The target is ribosome-binding factor A from Bacteroidota, possibly a single domain of it.

Target sequence: MSVRQEKFEGIIQQHLADIFQRNPEFVNREFVTISKVEVSPDLGYAKVFLSLIKIQNRAEMLRMVNLQNGQIRKQLASKIRNQARIVPELNFIIDDSLDYAFHMDAVLKKVHDEDERKRNENK

Starting nanobody, numbered sequentially along the chain: EVQLVESGGGLVQAGESLRLSCAASGSNLFIVIWGWYRQPPGKQREGVAAINSQGQTLYAESVKGRFAISKANAKNTVYLQMNSLRPEDTAVYYCKVFSRGRFYWGQGTQVTVSS

The two are predicted to dock like this:
């Protein structure tokens, strides 16, 4: 991945985080973290990875975010109009990599640390 | 690479307050979630609180209403305000972050609450 793609991914991620902060209804006011953004080489397509740490019905949350896709993209376009000629299409994807690392209600175990390391190594 | 430095620990009496800080440094800091964890004496490390880049928070049940997590984005710093401290809150407190696909831990800061 190029340095330019990496910087653009960061810019998109920051703007999307601000959009979700200002519009919590997009995620039904639930704890939803944008864990990473991956942009295609032509910058026309972005995978937006969502961590749903405390959400039981993940398919329903994803459906709700997808219903708002056009509105989210419209707000993104407004924020980056002077930085990019093309606003990427957005594809929201569930990311479970944070589930084990941020377990809040249980004592951390050596097994959780090993699972986290294995996940980081596989990505 | 991300480096984390915790501070603000110490010895206090039950009922008192402390504020912990965790400052992040490094290149290309894209921290998407901050966590506070603690390890009580003789016990395994447990989660305490988390805050994400959108400002949403989570708390362990044992600290809800007493602890508050916050962040200062301009300083790449997260805080843990600990009120109404109890002897069972005695632990080494650790900062943890997720950045650019990796998890990073701080070195920890000791909090001791005497009765």
């Amino acid at each position: 991945m190029s340095v330019r793609q990496e910087k653009f991914e960061g810019i998109i991620q920051q703007h999307l985080a601000d959009i979700f902060q200002r519009n919590p209804e997009f995620v039904n006011r639930e704890f939803v973290t944008i864990s990473k953004v991956e942009v295609s080489p032509d910058l026309g397509y972005a995978k937006v990875f969502l961590s749903l740490i405390k959400i039981q019905n993940r398919a329903e949350m994803l459906r709700m975010v997808n219903l708002q896709n056009g509105q989210i993209r419209k707000q993104l376009a407004s924020k980056i109009r002077n930085q990019a000629r093309i606003v990427p299409e957005l594809n929201f994807i569930i990311d479970d990599s944070l589930d084990y690392a941020f377990h809040m209600d249980a004592v951390l175990k050596k097994v959780h640390d090993e699972d986290e390391r294995k996940r980081n190594e596989n990505k | 690479e991300v480096q984390l430095v915790e501070s603000g620990g110490g010895l206090v009496q039950a009922g008192e307050s402390l504020r912990l800080s965790c400052a992040a440094s490094g290149s290309n800091l894209f921290i998407v979630i901050w966590g506070w964890y603690r390890q009580p004496p003789g016990k395994q490390r447990e989660g305490v609180a988390a805050i994400n880049s959108q400002g949403q928070t989570l708390y362990a049940e044992s600290v809800k209403g007493r602890f508050a997590i916050s962040k200062a984005n301009a300083k790449n710093t997260v805080y843990l305000q600990m009120n109404s401290l109890r002897p069972e809150d005695t632990a080494v407190y650790y900062c943890k972050v997720f950045s650019r696909g990796r998890f990073y831990w701080g070195q920890g800061t000791q909090v001791t609450v005497s009765s």

All structures and binding outcomes here are computed predictions, with no measured affinities behind them.

Step 1 puts threonine in place of the binder's Ser53, in CDR2, and is predicted to destabilize the complex. Serine grazes the target's Ala17 and Gln21, while threonine grazes only Ala17, and binder Leu58 loses target Lys54. The branched side chain may fit poorly beside this helix. The starting design remains the parent.

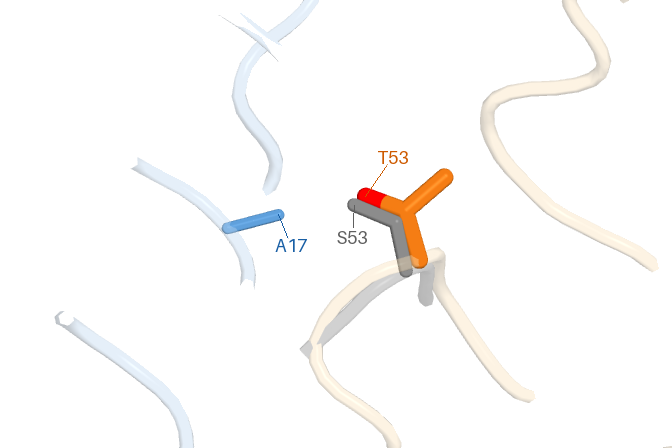
Threonine in place of Ser53 near target Ala17, with the old side chain gray, the new one orange and target residues blue. Each close-up shows one of several predicted models, with close polar atoms joined by dashes; the text counts only contacts that most of the models share.

Step 2 tries methionine in place of Arg100, in CDR3. The model predicts a less stable complex, so arginine stays. Neither residue holds a steady target contact, and although binder Leu58 again loses target Lys54, the contacts offer no clear explanation.

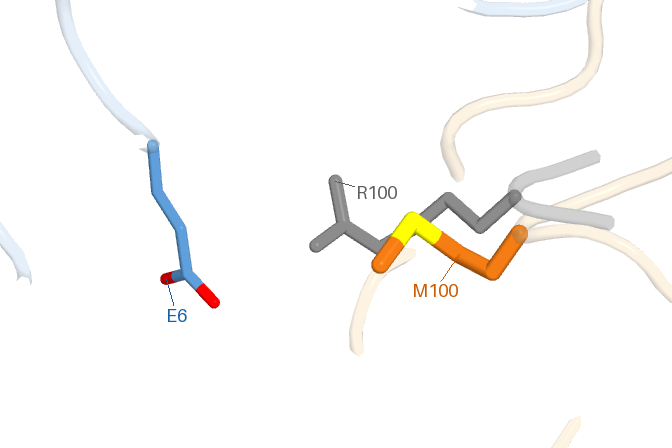
Methionine in place of Arg100, with target Glu6.

Step 3 combines phenylalanine in place of Val32 (CDR1) with histidine in place of Phe98 (CDR3). The pair is predicted to destabilize the complex severely and is dropped. In the parent, Val32 rests on the target's strand at Thr33 and Ser35, and Phe98 on target Leu98. The variant has no reliable pose, so crowding at 32 and added polarity at 98 are only possible causes.

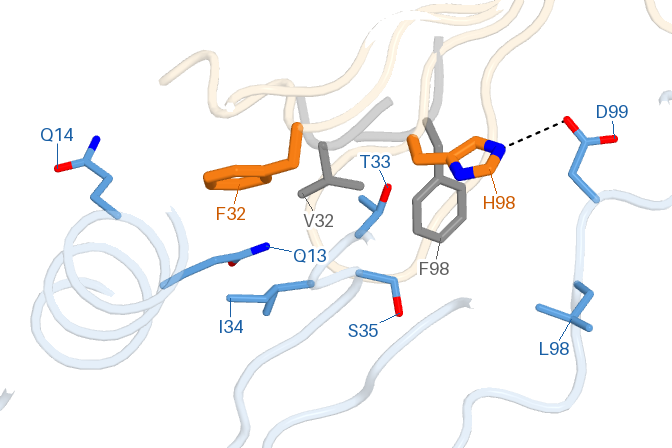
Phenylalanine in place of Val32 and histidine in place of Phe98, with target Thr33, Ser35 and Leu98.

Step 4 brings glycine in place of Val32 and isoleucine in place of Ala50 (CDR2). Together they are predicted to stabilize the complex and become the parent. Gly32 only brushes target Gln13, Thr33 and Ile34, while Ile50 meets target Phe31 where alanine met Met104. The binder shifts: its Asn28 reaches target Glu6 and its Phe30 reaches Glu9 and Ser35, though its Asn52 lets go of Thr33. Clearing room by the strand and adding hydrophobic bulk by Phe31 could each help.

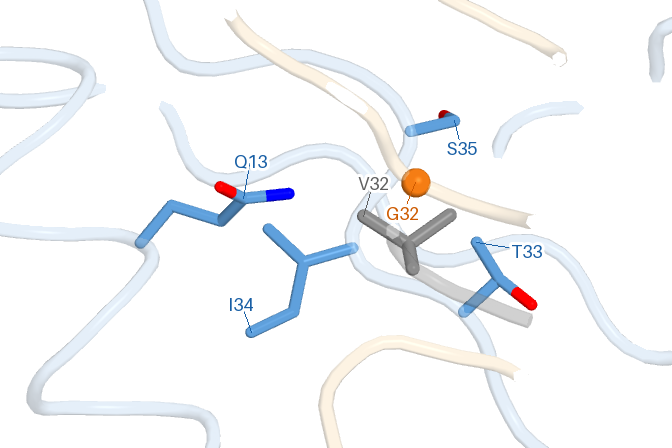
Glycine in place of Val32, with target Gln13, Thr33, Ile34 and Ser35.

Step 5, tyrosine in place of Gln54 in CDR2, is predicted to destabilize the complex sharply, and glutamine is kept. Glutamine lies on target Ala17 and hydrogen-bonds to the backbone of target Val32. Tyrosine spreads over Ala17, Phe20, Gln21, Val32 and Ile34 but lacks that bond, and the shifted binder loses the contacts Asn28 and Phe30 had gained. Broader packing apparently cannot make up for these losses.

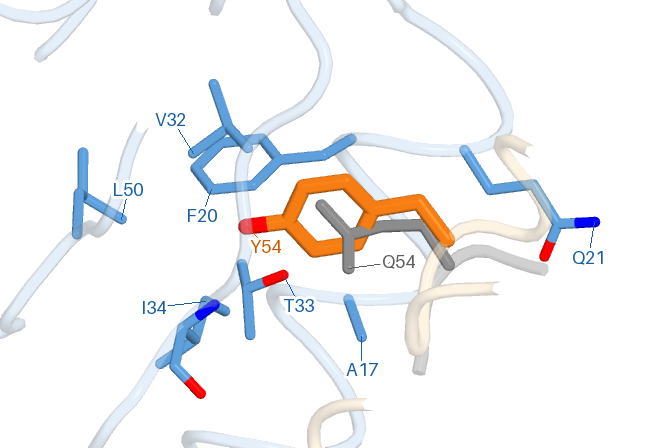
Tyrosine in place of Gln54, with target Ala17, Phe20, Gln21, Val32 and Ile34.

Step 6 places valine in place of Phe98. Predicted stability is essentially unchanged, and the parent stands. Phenylalanine now sits on target Ser35; valine adds Leu98 and Phe102. Binder Gly101 gains a backbone hydrogen bond with Ser35, but binder Phe30 trades Glu9, Gln13 and Ser35 for Gly10. Gains and losses may cancel.

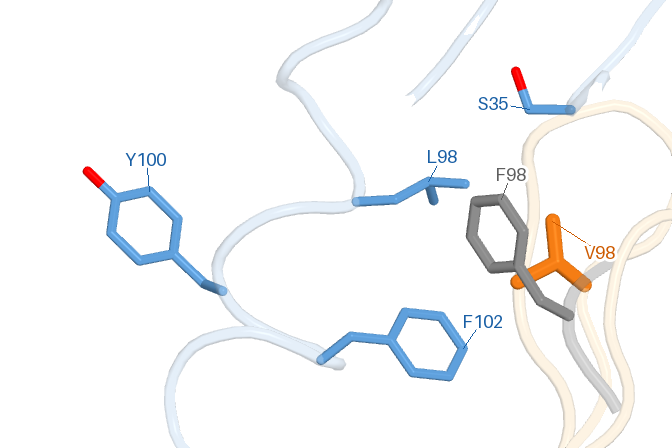
Valine in place of Phe98, with target Ser35, Leu98 and Phe102.

Step 7 uses isoleucine in place of both Ser53 and Arg100. A large destabilization is predicted, and neither change is kept. In the parent, Ser53 skims target Gln13 and Ala17, and Arg100 now forms a salt bridge with Glu9. The variant cannot be placed with confidence. Lost charge pairing, branching at 53, or both could be responsible.

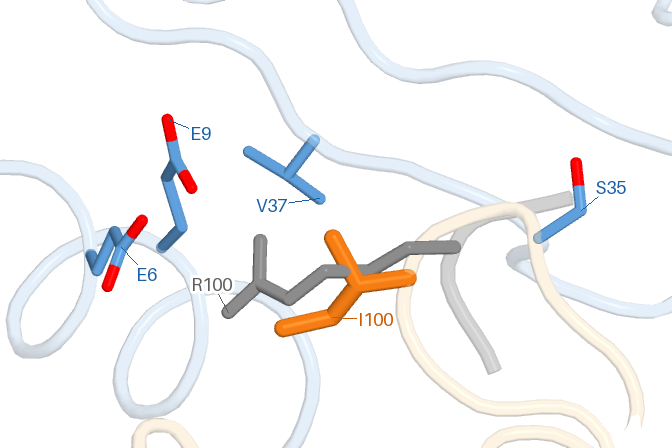
Isoleucine in place of Arg100, overlaid on the parent's pose, with target Glu6 and Glu9.

Step 8 has glycine in place of Gln56, in CDR2, which is predicted to leave the complex far less stable. Glutamine hydrogen-bonds to the backbone of target Glu30 and Val32 and leans on Phe31. Glycine keeps only a faint touch on Phe31, and the pose moves. The long amide side chain appears to anchor CDR2 to this loop, and it stays.

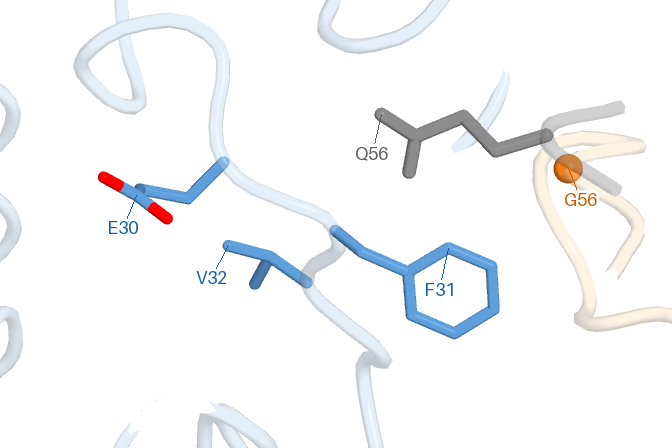
Glycine in place of Gln56, with target Glu30, Phe31 and Val32.

With leucine in place of Phe98, step 9 is predicted to stabilize the complex and becomes the parent. Both side chains contact target Ser35, but the pose adjusts: binder Gly101 bonds backbone to backbone with Ser35, Gln54 reaches target Gln21, and Phe30 moves onto Gly10. Valine produced the same rearrangements without a predicted gain, so leucine's edge may lie in a fit that the contacts do not reveal.

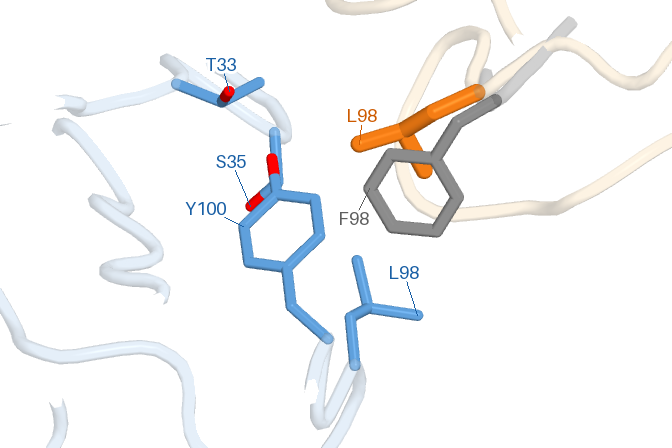
Leucine in place of Phe98, with target Thr33, Ser35, Leu98 and Tyr100.

Step 10 pairs tryptophan in place of Asn52 (CDR2) with asparagine in place of Lys96 (CDR3). The prediction is a strongly destabilized complex, and the parent is retained. Asn52 lies against target Phe31 and bonds to the Val32 backbone, while Lys96 bonds to target His103. No dependable pose emerges. Either bond may be missed, and tryptophan may be too large.

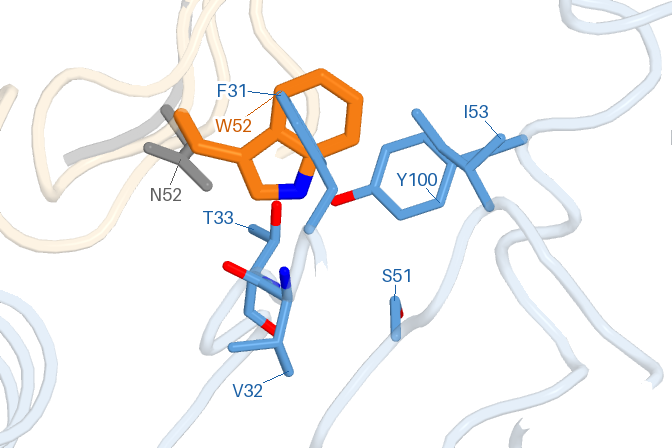
Tryptophan in place of Asn52, overlaid on the parent's pose, with target Phe31, Val32 and Thr33.

Step 11 sets alanine in place of Ile50 and asparagine in place of Gln56. These are predicted to destabilize the complex greatly and are discarded. Alanine loses isoleucine's packing on target Phe31 and Met104. Asparagine keeps Phe31 but, perhaps because it is shorter, misses glutamine's bond to the Glu30 backbone. The binder shifts and its Asn28 loses target Glu6. The two changes' shares cannot be separated.

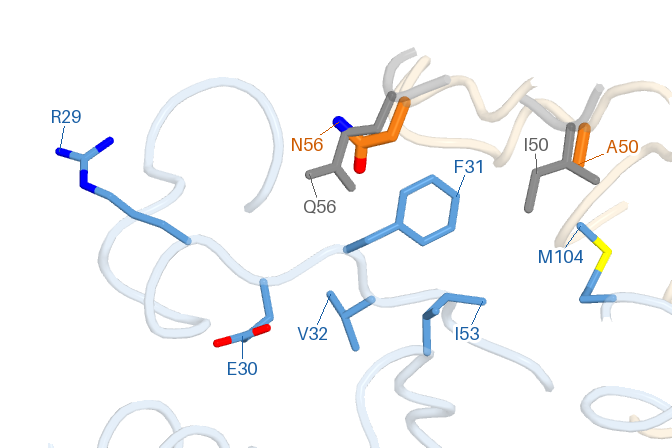
Alanine in place of Ile50 and asparagine in place of Gln56, with target Glu30, Phe31 and Met104.

In step 12, alanine in place of Phe30 (CDR1) comes with glutamate in place of Phe103 (CDR3). The complex is predicted to be heavily destabilized, so both phenylalanines stay. Phe30 covers target Gly10 and Phe103 covers target Leu98; in the shifted variant, alanine meets Gln14 and glutamate just skims Phe102. Lost aromatic packing and a charge beside hydrophobic residues are both plausible costs.

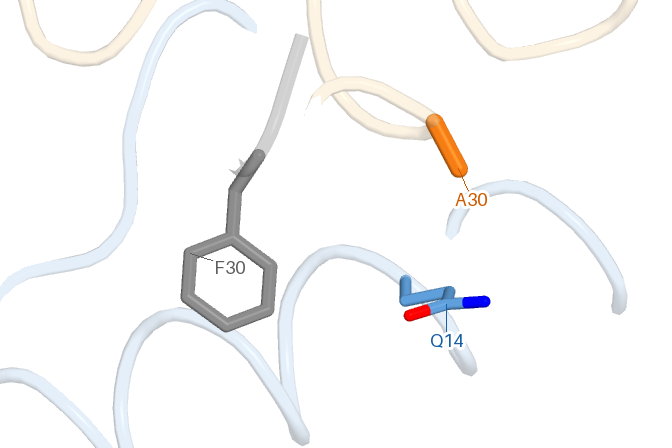
Alanine in place of Phe30, with the parent overlaid on the new pose and target Gln14 drawn.

Step 13 introduces serine in place of Asn28 (CDR1) and isoleucine in place of the binder's Leu98. Predicted stability falls, and the parent holds. Serine preserves the hydrogen bond to target Glu6, whereas isoleucine loses leucine's contact with Ser35. That points toward position 98, without isolating it.

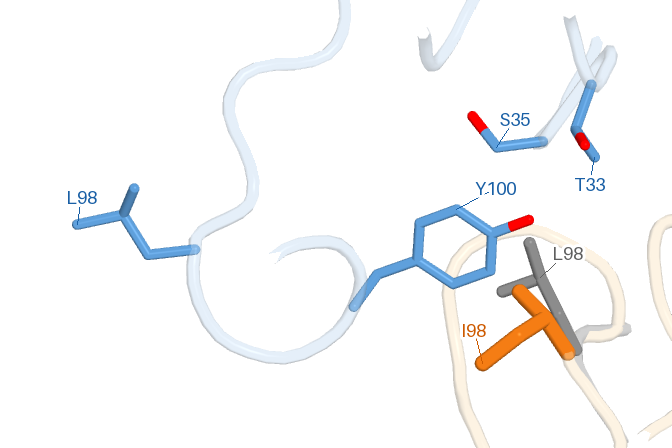
Isoleucine in place of binder Leu98, with target Thr33, Ser35, Leu98 and Tyr100.

Step 14 takes methionine in place of Ile33 (CDR1) and alanine in place of Ser53. The combination is predicted to stabilize the complex and is carried forward as the parent. Isoleucine presses on target Phe31, Thr33 and Tyr100, while methionine only brushes Thr33; alanine, like serine, grazes Ala17. The contacts do not explain the gain, though a small residue at 53 is consistent with steps 1 and 7.

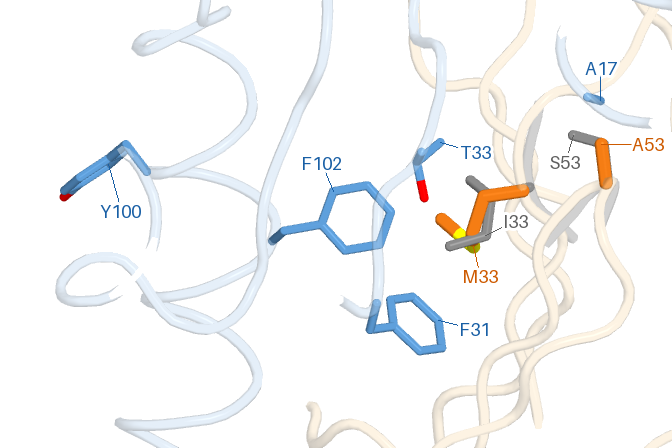
Methionine in place of Ile33 and alanine in place of Ser53, with target Ala17, Phe31, Thr33 and Tyr100.

Step 15, aspartate in place of Gly101 in CDR3, leaves predicted stability about level and is not adopted. Aspartate keeps the backbone bond with target Ser35, adds another hydrogen bond to it and forms a salt bridge with Lys36. It also sits near the like-charged target Asp95, and binder Asn28 loses its bond to Glu6, which may offset the gains.

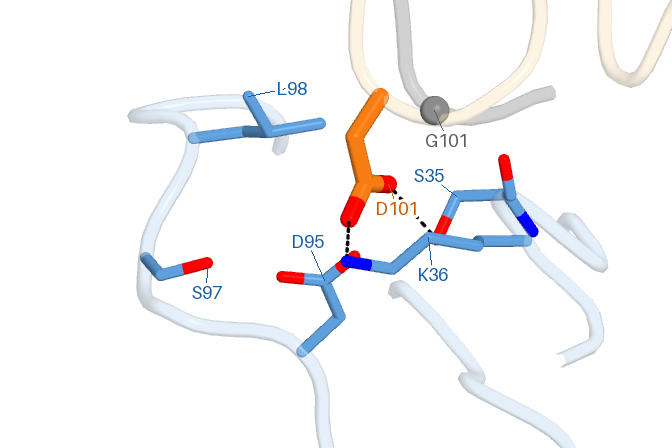
Aspartate in place of Gly101, with target Ser35, Lys36 and Asp95.

Step 16 tests valine in place of Thr57, in CDR2, with no appreciable predicted effect, so the parent stays. These similarly shaped residues both just graze target Phe31, suggesting that the hydroxyl matters little.

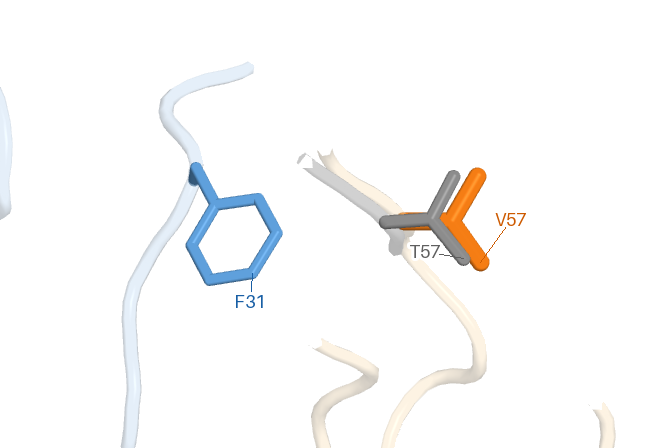
Valine in place of Thr57, with target Phe31.

Step 17 joins proline in place of Asn52 with isoleucine in place of Arg100. They are predicted to destabilize the complex profoundly and are set aside. Proline lacks a donor to replace Asn52's bond with the target's Val32 backbone, and isoleucine cannot replace arginine's salt bridge with Glu9. With no trustworthy pose, either loss remains a possible cause.

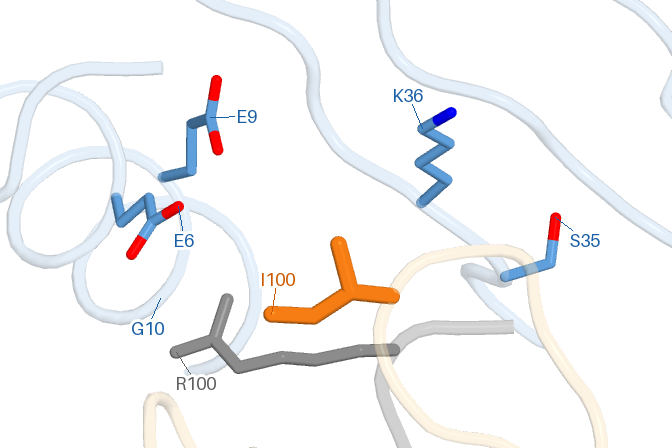
Isoleucine in place of Arg100, with target Glu6 and Glu9.

The best design is the parent from step 14, carrying Gly32, Met33, Ile50, Ala53 and Leu98. It has a confidently modelled interface and is predicted to form a far more stable complex than the starting nanobody.

Final sequence: EVQLVESGGGLVQAGESLRLSCAASGSNLFIGMWGWYRQPPGKQREGVAIINAQGQTLYAESVKGRFAISKANAKNTVYLQMNSLRPEDTAVYYCKVLSRGRFYWGQGTQVTVSS

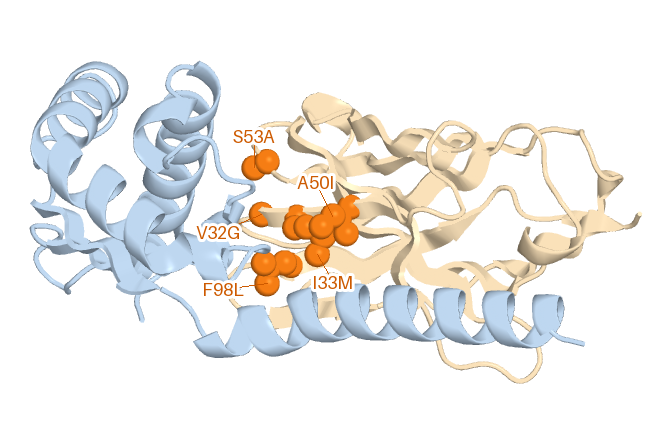
The whole final complex, with the target pale blue, the binder pale orange and side chains that differ from the start as orange spheres.

Against this target, the predictions favor CDR2 amides that bond to exposed backbone: Gln54 and Asn52 to target Val32, and Gln56 to Glu30. The glutamines have the firmest support, since replacing either alone carries a large predicted cost. Target Phe31 appears to suit a hydrophobic neighbor such as Ile50. In CDR3, the models favor leucine at 98 and an aromatic at 103 against target Leu98, with the backbone of 101 paired to Ser35. The acidic helix face is met by Arg100 at Glu9 and a hydrogen-bond donor at 28 for Glu6.

The predictions also lean toward small residues at binder positions 32 and 53, and toward keeping Phe30, though much of this evidence comes from paired changes. They argue against branching at 53, a tyrosine at 54, shortening Gln56 and removing the charge at 100. Extra contacts alone, as at 54 and 101, bring no predicted gain.